# Mutating an antibody Fv against a LAGLIDADG homing endonuclease domain protein

The target was a homing endonuclease LAGLIDADG domain-containing protein from Burkholderiales.

Target sequence: MNNLTSVVVPEPAQFYCEADERNFFTWLSGIDGISKYVGTQSGLNLTIPTPMDRGSFYDLVGLLSRYSLDLKCLRPLTINHPDQWFTDKKNYWYEKVFSS

Starting Fv, numbered sequentially along each chain: VH: EVQLVQSGAEVKKPGESLKISCKGSGYSLTRIFIGWVRQMPGKGLEWMGIIYLASGLTRYSPSFQGQVTISADKSITTAYLQWSSLKASDTAMYYCARLDFLKADSDSLLWGQGTLVTVSS VL: DIVMTQTPLSSPVTLGQPASISCRSSQSLDLSNGTADLSWLQQRPGQPPRLLIYEGSNRASGVPDRFSGSGAGTDFTLKISRVEAEDVGVYYCMQMTIKKLTFGGGTKVEIK

Structure prediction before any mutation:
Amino acid sequence: MNNLTSVVVPEPAQFYCEADERNFFTWLSGIDGISKYVGTQSGLNLTIPTPMDRGSFYDLVGLLSRYSLDLKCLRPLTINHPDQWFTDKKNYWYEKVFSS
Amino acid sequence: EVQLVQSGAEVKKPGESLKISCKGSGYSLTRIFIGWVRQMPGKGLEWMGIIYLASGLTRYSPSFQGQVTISADKSITTAYLQWSSLKASDTAMYYCARLDFLKADSDSLLWGQGTLVTVSS
Amino acid sequence: DIVMTQTPLSSPVTLGQPASISCRSSQSLDLSNGTADLSWLQQRPGQPPRLLIYEGSNRASGVPDRFSGSGAGTDFTLKISRVEAEDVGVYYCMQMTIKKLTFGGGTKVEIK
């Protein structure tokens, strides 16, 4: 019983070289928990089967964090997740995902 | 007019190797995936595998894992499908498909013209 | 993994009459943004497939308005309002992801 959830993540404002852009999309394309992405004017619209596994979520957090991108867009992947780890305040990313 | 060009038809004997190609043009490698699809005579479309051109990251259908090798040469925007030892049951039409997930329109999916592979004694 | 089932297998149609093709998926293809993660392909005899419909209902460039896609959840329909001779071929529903392509079994449209 998986749902496909759409999450719009910010794209980096610029890539400093071709290798930079390639690294970003290579990382993104390697996250097993992401089915696809589509470029939009608001950012990258990710299609994600939910509930998302921990490893894929970590990789996505890591990618956005390494590019200094806002993590608040990831809230929909955590709030109704059956695994309580996704709302555990001990995670280093918790405050960045849930803060106002 | 054709944005994906596949290599020409092949006639082979069982046991021979084969490598067919799918060459694209005019697109950014960072966003392009190439899928390979088999169509046996009179049958439907079967996904074989997919490759992300920029990194070579490859995923195979379980039915084709270990049966074929998908690879790419990104310097010439070309993907390959190859067999080390062909079987008569490999006789089919093989299509490549270019997938551009950063577009949500007609250009998100384009097809090559097909490569007919015939394997017979 | 998603399984997509098409009906009918064959749809013989009189010229100028409508045709309707069904695709049922094993899981919902609805996206939270209101679109569906489903495409339709046309394969004319002797030709490669071509994209007809994307995101459930959007016609690809150059596709006549007699083709329409509709549906939600697990049930999707491709309709041809008035079949023409050039519409003969096999139609497939499809989902594409960065990890795989998934096809329905195909529906043959032919003139009776």
């Amino acid at each position: 019983m998986n749902n496909l959830t759409s999450v719009v993540v910010p794209e980096p404002a610029q890539f400093y070289c071709e290798a930079d852009e390639r690294n970003f999309f290579t990382w993104l394309s390697g996250i097993d928990g992401i089915s696809k992405y589509v470029g939009t004017q608001s950012g990258l619209n990710l299609t994600i089967p939910t509930p998302m596994d921990r490893g894929s979520f970590y990789d996505l957090v890591g990618l956005l964090s390494r590019y200094s991108l806002d993590l608040k867009c990831l809230r929909p992947l955590t709030i109704n997740h059956p695994d309580q780890w996704f709302t555990d305040k001990k995670n280093y990313w918790y405050e960045k995902v849930f803060s106002s | 007019e054709v944005q994906l060009v596949q290599s020409g038809a092949e006639v082979k004997k069982p046991g021979e190797s084969l490598k067919i190609s799918c060459k694209g043009s005019g697109y950014s490698l960072t966003r392009i995936f190439i899928g390979w699809v088999r169509q046996m005579p009179g049958k439907g479309l079967e996904w074989m595998g997919i490759i992300y051109l920029a990194s070579g990251l490859t995923r195979y259908s379980p039915s084709f894992q270990g049966q074929v090798t998908i690879s790419a040469d990104k310097s010439i925007t070309t993907a390959y499908l190859q067999w080390s030892s062909l079987k008569a049951s490999d006789t089919a039409m093989y299509y490549c498909a270019r997938l551009d997930f950063l577009k949500a329109d007609s250009d998100s999916l384009l097809w090559g013209q097909g490569t007919l592979v015939t394997v017979s004694s | 993994d998603i399984v997509m089932t098409q009906t009918p297998l064959s749809s013989p149609v009189t010229l100028g009459q409508p045709a309707s093709i069904s695709c049922r998926s094993s899981q919902s293809l609805d996206l939270s943004n209101g679109t569906a993660d489903l495409s339709w392909l046309q394969q004319r005899p002797g030709q490669p497939p071509r994209l007809l419909i994307y995101e459930g209902s959007n016609r690809a460039s150059g596709v006549p308005d007699r083709f329409s896609g509709s549906g939600a959840g697990t049930d999707f329909t491709l309709k041809i309002s008035r079949v023409e001779a050039e519409d003969v071929g096999v139609y497939y529903c499809m989902q594409m992801t960065i990890k795989k392509l998934t096809f329905g079994g195909g529906t043959k449209v032919e003139i009776k």

All structures and binding outcomes here came from computed models of the complex, not from measurements.

## VH Phe101→Met + VH Leu102→Phe

In CDR-H3, Phe101 lay against target Lys36 and Tyr37, and Leu102 against target Phe25 and Tyr37. The double mutant was about as good a predicted binder as the start, which remained the running best.

Met101 kept only Tyr37, while Phe102 met target Phe25, Gly39 and Leu44, and VH Thr30 lost contact with target Arg22. The gains and losses may have cancelled.

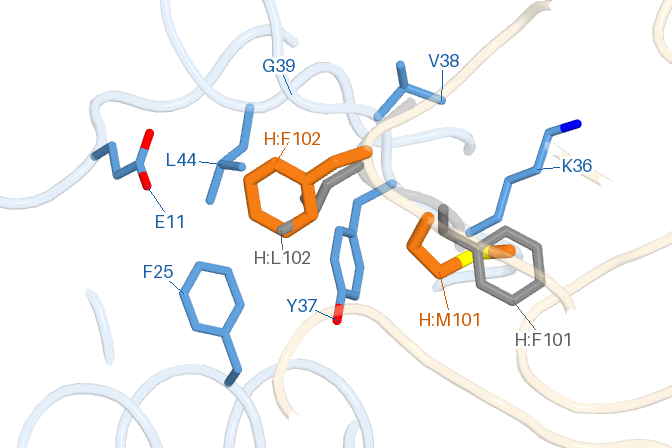
VH Phe101→Met + VH Leu102→Phe, with old side chains gray, new ones orange, and target residues including Phe25, Lys36, Tyr37 and Leu44 blue. These views use one predicted model apiece and draw its polar contacts as dashes; the discussion ignores those that don't recur across predictions.

## VL Ser28→Ile

Ser28 in CDR-L1 only grazed target Leu4. With isoleucine there, the Fv was expected to bind about as strongly as before, and the mutation was not kept.

Ile28 merely brushed target Asn3 and Leu4, though VH Phe33 settled against target Ser29. Position 28 was probably too peripheral to bury much hydrophobic surface.

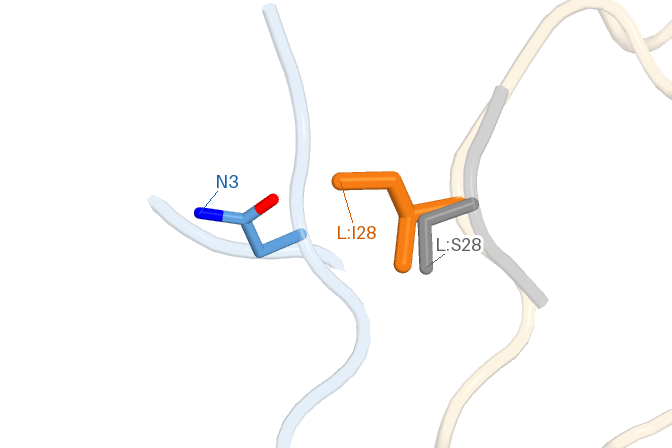
VL Ser28→Ile beside target Asn3.

## VH Phe33→Leu + VL Lys99→Arg

Phe33 in CDR-H1 lightly touched target Ser29 and Tyr37. Lys99 in CDR-L3 rested on target Asp32 and hydrogen-bonded to its backbone. This mutant was a far poorer predicted binder than the running best.

The complex could not be modelled reliably. Keeping one site hydrophobic and the other positive was not enough, but neither mutation could be singled out.

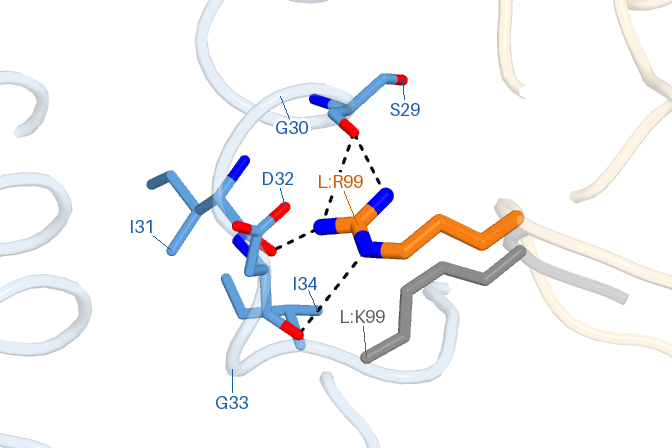
VL Lys99→Arg with the target stretch from Ser29 to Ile34.

## VH Phe33→Ser

Here Phe33, with its marginal contacts to target Ser29 and Tyr37, was changed alone. The mutant was expected to be a weaker binder.

Its placement on the target was uncertain, and such faint contacts hardly explained the loss. The aromatic ring may have supported the neighbouring binding loops in a way that a small polar residue could not.

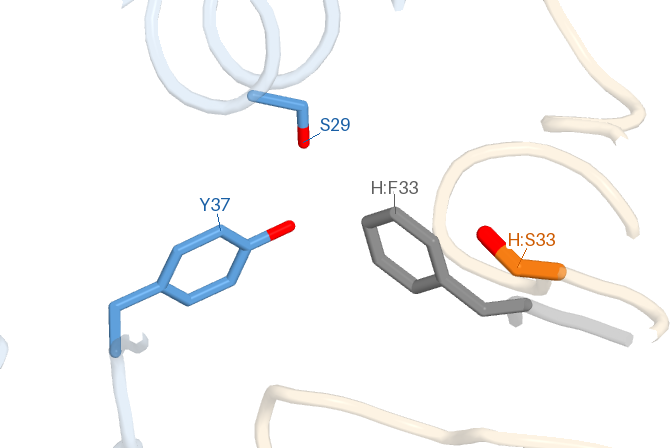
VH Phe33→Ser near target Ser29 and Tyr37.

## VH Phe101→Leu + VL Asp37→Leu

Both old residues engaged target Lys36: Phe101 lay against it and target Tyr37, while Asp37 in CDR-L1 formed a salt bridge with it. The two leucines made a much poorer predicted binder.

No dependable binding mode emerged. Leucine cannot pair with a lysine's charge, so losing the salt bridge was a plausible cause, although removing the ring may also have mattered.

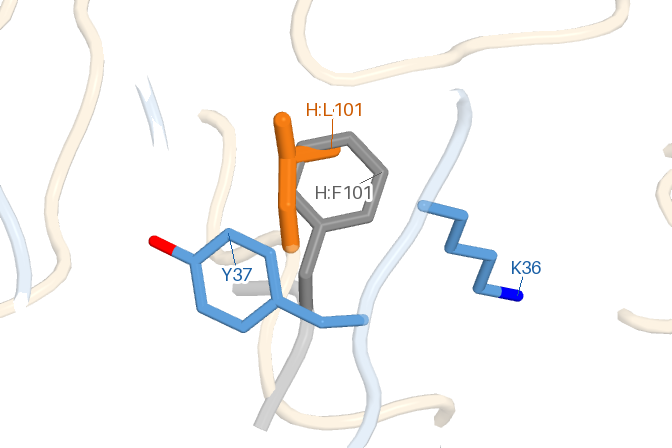
VH Phe101→Leu with target Lys36 and Tyr37.

## VL Thr97→Arg

Thr97 in CDR-L3 sat against Ser35, on a target strand. Arginine in its place was expected to give a weaker binder than the running best.

The model was too uncertain to assign new contacts. A long, charged side chain may have fitted badly in a site occupied by compact threonine, particularly with target Lys36 nearby.

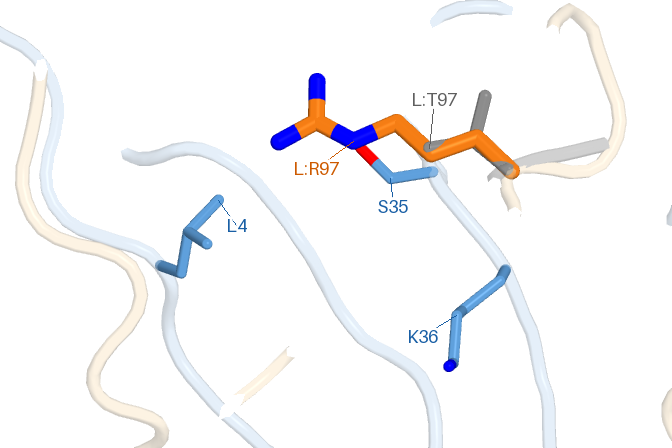
VL Thr97→Arg near target Leu4, Ser35 and Lys36.

## VH Leu102→Tyr + VL Thr97→Pro

Leu102 touched the rings of target Phe25 and Tyr37, and Thr97 touched target Ser35. Changing both produced a poorer predicted binder.

There was no trustworthy geometry to inspect. Tyrosine adds bulk, whereas proline restricts the backbone and removes an amide hydrogen, and this mutant alone could not separate those effects.

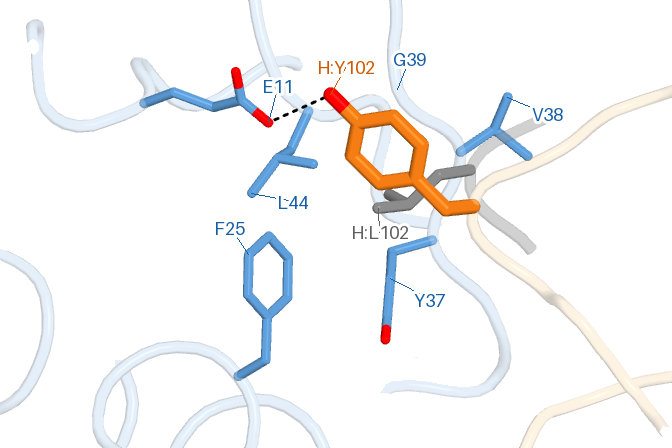
VH Leu102→Tyr among target Glu11, Phe25, Tyr37 and Leu44.

## VH Phe33→Val + VL Ile98→Trp

Phe33 skimmed target Ser29 and Tyr37. Ile98 in CDR-L3 packed against the same pair and made a backbone-to-backbone hydrogen bond with target Ser35. The mutant was expected to be a far weaker binder.

The prediction did not settle on a clear arrangement. Tryptophan may have been too large to let the backbones meet, and losing the Phe33 ring may have added to the cost.

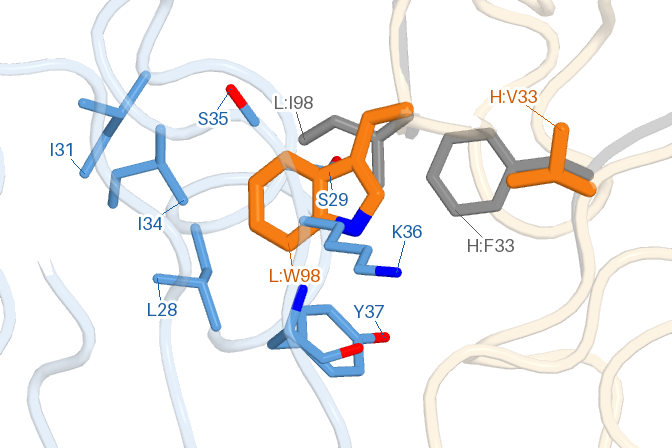
VH Phe33→Val + VL Ile98→Trp with target Ser29, Ile34, Ser35 and Tyr37.

## VH Ala54→Trp + VL Ile98→Tyr

Ala54 in CDR-H2 touched Arg22 on the target helix, while Ile98 spanned Ser29 on that helix and Tyr37 on the target strand. With aromatics at both sites, the Fv was a far poorer predicted binder.

New contacts could not be read with confidence. Either ring could have crowded a site that had suited a smaller residue.

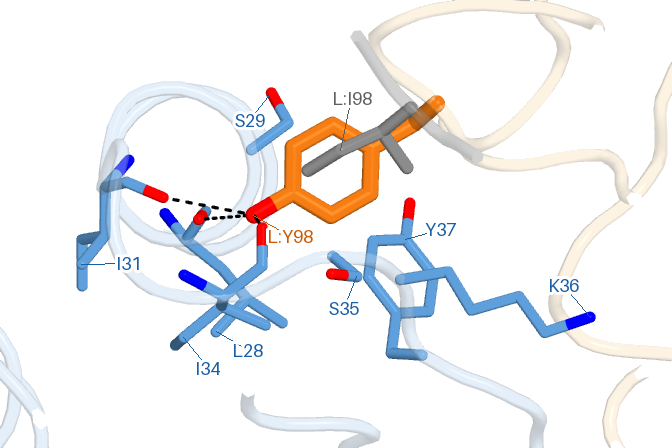
VL Ile98→Tyr near target Ser29, Ser35 and Tyr37.

## VH Thr30→Gln + VL Ile98→Tyr

Thr30 in CDR-H1 rested against target Glu21 and Arg22, and Ile98 against target Ser29 and Tyr37. This pairing was expected to yield a weaker binder, leaving the start as the running best.

Again the docking was unreliable. Every mutant with an aromatic at VL 98 had fared badly, which suggested limited room there, although each carried a second mutation.

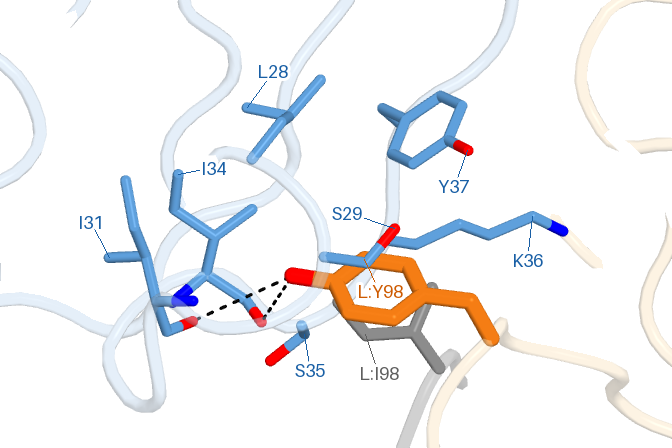
VL Ile98→Tyr with target Leu28, Ser29, Ile34 and Tyr37.

## VH Arg31→Lys + VH Tyr52→Leu

Both positions faced the target helix, where Arg31 in CDR-H1 formed a salt bridge with Glu21 and Tyr52 in CDR-H2 covered Phe25, Thr26 and Ser29. The mutant was a better predicted binder and became the running best.

Lys31 kept the salt bridge and also leaned on Phe25, while Leu52 touched only Thr26. VH Phe33 and VH Leu57 gained packing against target Ser29, and VL Ile98 against target Ile34. The smaller side chains may have let their neighbours sit closer, though the credit belonged to the pair.

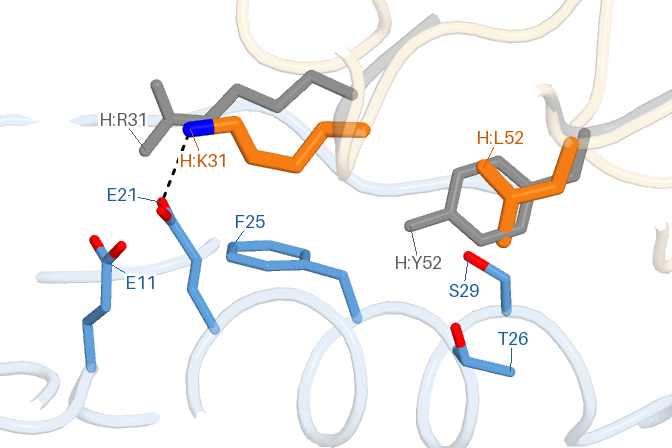
VH Arg31→Lys + VH Tyr52→Leu with target Glu21, Phe25, Thr26 and Ser29.

## VH Arg59→Gln

Arg59 in CDR-H2 made a salt bridge with target Asp32 and a hydrogen bond to the backbone of target Ser29. Compared with the new running best, the glutamine mutant was expected to be a weaker binder.

Gln59 found no consistent partner. VL Lys99 shifted its hydrogen bonding from the backbone of target Asp32 to those of Ser29 and Ile31, and VH Phe33 and VL Ile98 lost their newly gained packing. The positive charge probably helped anchor this acidic target loop.

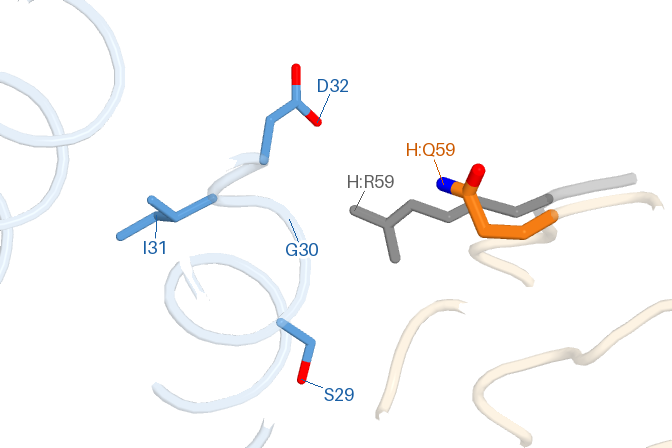
VH Arg59→Gln beside target Ser29, Gly30, Ile31 and Asp32.

## VH Leu102→Phe + VL Ile98→Arg

Leu102 contacted target Phe25 and Tyr37. Ile98 nestled among target Ser29, Ile34, Lys36 and Tyr37, its backbone bonded to Ser35. The result was a much poorer predicted binder.

No credible complex was obtained. Since Phe102 had been tolerated in an earlier pairing, suspicion fell on Arg98, which would have put a long, charged side chain into a snug site.

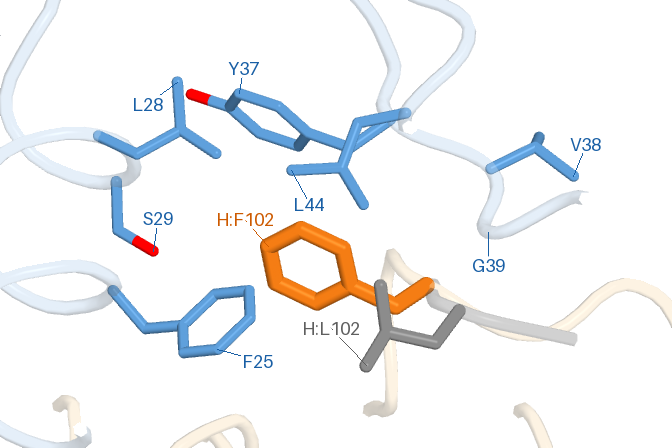
VH Leu102→Phe among target Phe25, Tyr37, Gly39 and Leu44.

## VL Asp30→Thr + VL Lys99→His

Asp30 in CDR-L1 hardly reached target Leu4, while Lys99 lay on target Asp32 and bonded to its backbone. Expected to be a stronger binder, this mutant took over as the running best.

Thr30 stayed marginal, but His99 kept the Asp32 packing and hydrogen-bonded to the backbones of target Ile31, Asp32 and Ile34. VL Asn33 gained a hydrogen bond and packing with target Ser6, while VL Ile98 lost contact with Ile34. Histidine's compact polar ring seemed to suit the loop's exposed backbone, although Thr30 might have helped by repositioning CDR-L1.

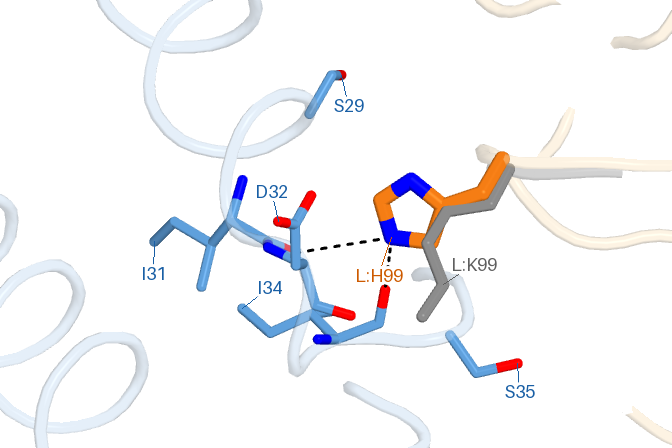
VL Lys99→His with target Ile31, Asp32 and Ile34.

## VH Leu102→Tyr

In the running best, Leu102 touched target Phe25 and Tyr37 and shared a backbone hydrogen bond with target Gly39. Tyrosine on its own gave a better predicted binder and was carried forward.

Tyr102 retained those contacts, added packing against target Glu11, Gly39 and Leu44, and hydrogen-bonded to Glu11. VH Thr30 and VH Ser55 gained hydrogen bonds to target Glu21 and Thr26, respectively, while VH Phe101 lost Tyr37. The ring probably filled a hydrophobic patch while its hydroxyl reached the polar rim. This implicated VL Pro97 in the earlier pairing with Tyr102, though the background had also changed.

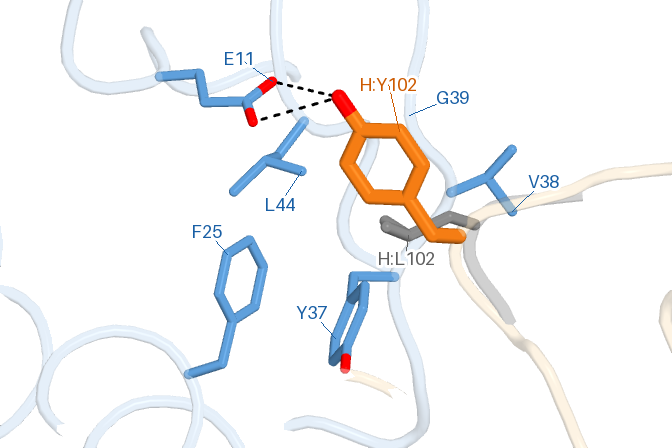
VH Leu102→Tyr with target Glu11, Phe25, Tyr37, Gly39 and Leu44.

## VL Ile98→Thr

Ile98 now lay against target Ser29, Ser35, Lys36 and Tyr37, still paired with the Ser35 backbone. The threonine mutant was a comparable predicted binder, so the running best kept isoleucine.

Thr98 preserved the backbone pairing and added a hydrogen bond to the Ser35 backbone, but packed only against Lys36 and Tyr37. VH Phe101 regained Tyr37, and VH Thr30 lost its bond to target Glu21. Threonine, β-branched like isoleucine, apparently traded some packing for a polar contact.

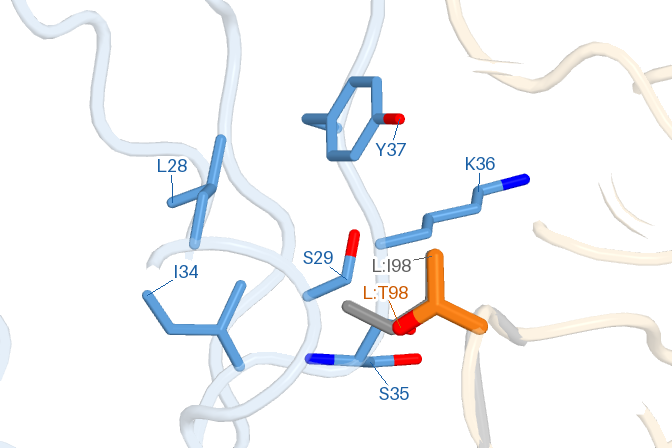
VL Ile98→Thr near target Ser29, Ser35, Lys36 and Tyr37.

## VH Arg59→Glu + VL Asp37→Tyr

Each old residue formed a salt bridge, Arg59 with target Asp32 and Asp37 with target Lys36. The mutant was expected to be a weaker binder and was set aside.

Glu59 placed a negative charge near Asp32. The new VL tyrosine lay against target Leu4, Ser35, Lys36 and Thr47, and VL Asn33 lost its hydrogen bond to target Ser6. The added packing seemingly could not offset the repulsion and the missing charge pairs.

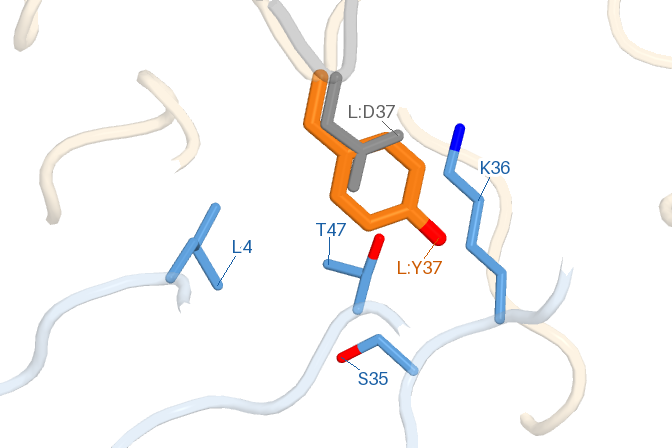
VL Asp37→Tyr with target Leu4, Ser35, Lys36 and Thr47.

## The final design and what the predictions favored

The overall best carried VH Arg31→Lys + VH Tyr52→Leu + VH Leu102→Tyr + VL Asp30→Thr + VL Lys99→His. It was a far better predicted binder than the start, with a confidently modelled interface.

Final sequence: VH: EVQLVQSGAEVKKPGESLKISCKGSGYSLTKIFIGWVRQMPGKGLEWMGIILLASGLTRYSPSFQGQVTISADKSITTAYLQWSSLKASDTAMYYCARLDFYKADSDSLLWGQGTLVTVSS VL: DIVMTQTPLSSPVTLGQPASISCRSSQSLTLSNGTADLSWLQQRPGQPPRLLIYEGSNRASGVPDRFSGSGAGTDFTLKISRVEAEDVGVYYCMQMTIHKLTFGGGTKVEIK

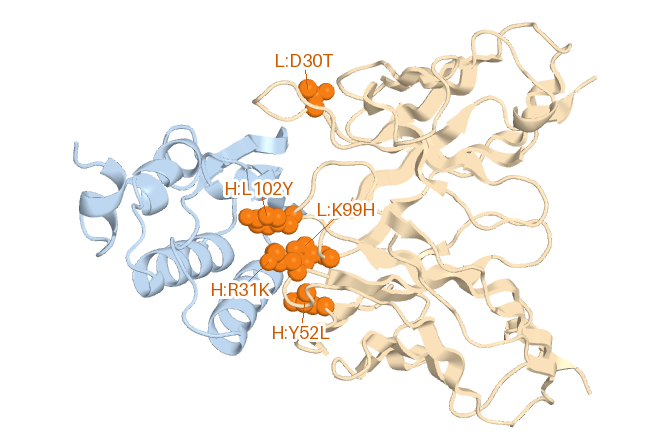
The whole final complex, with the target pale blue, the binder pale orange and side chains that differ from the start as orange spheres.

The predictions favored tyrosine at VH 102, covering target Phe25, Tyr37 and Leu44 while bonding to Glu11. At VL 98 they favored a compact β-branched residue, isoleucine or threonine, that preserved backbone pairing with target Ser35.

Around these sites, the preferred design matched charges: VH Lys31 with target Glu21, VH Arg59 with target Asp32, and VL Asp37 with target Lys36. Leucine at VH 52 against the helix and histidine at VL 99 against the loop backbone were also favored, each as part of a pair. Phenylalanine at VH 33 was worth keeping despite its modest contacts.

The models argued against serine at VH 33, arginine at VL 97 and removing the positive charge at VH 59. On the less direct evidence of double mutants, they also discouraged proline at VL 97, replacing the acid at VL 37, and aromatics or arginine at VL 98.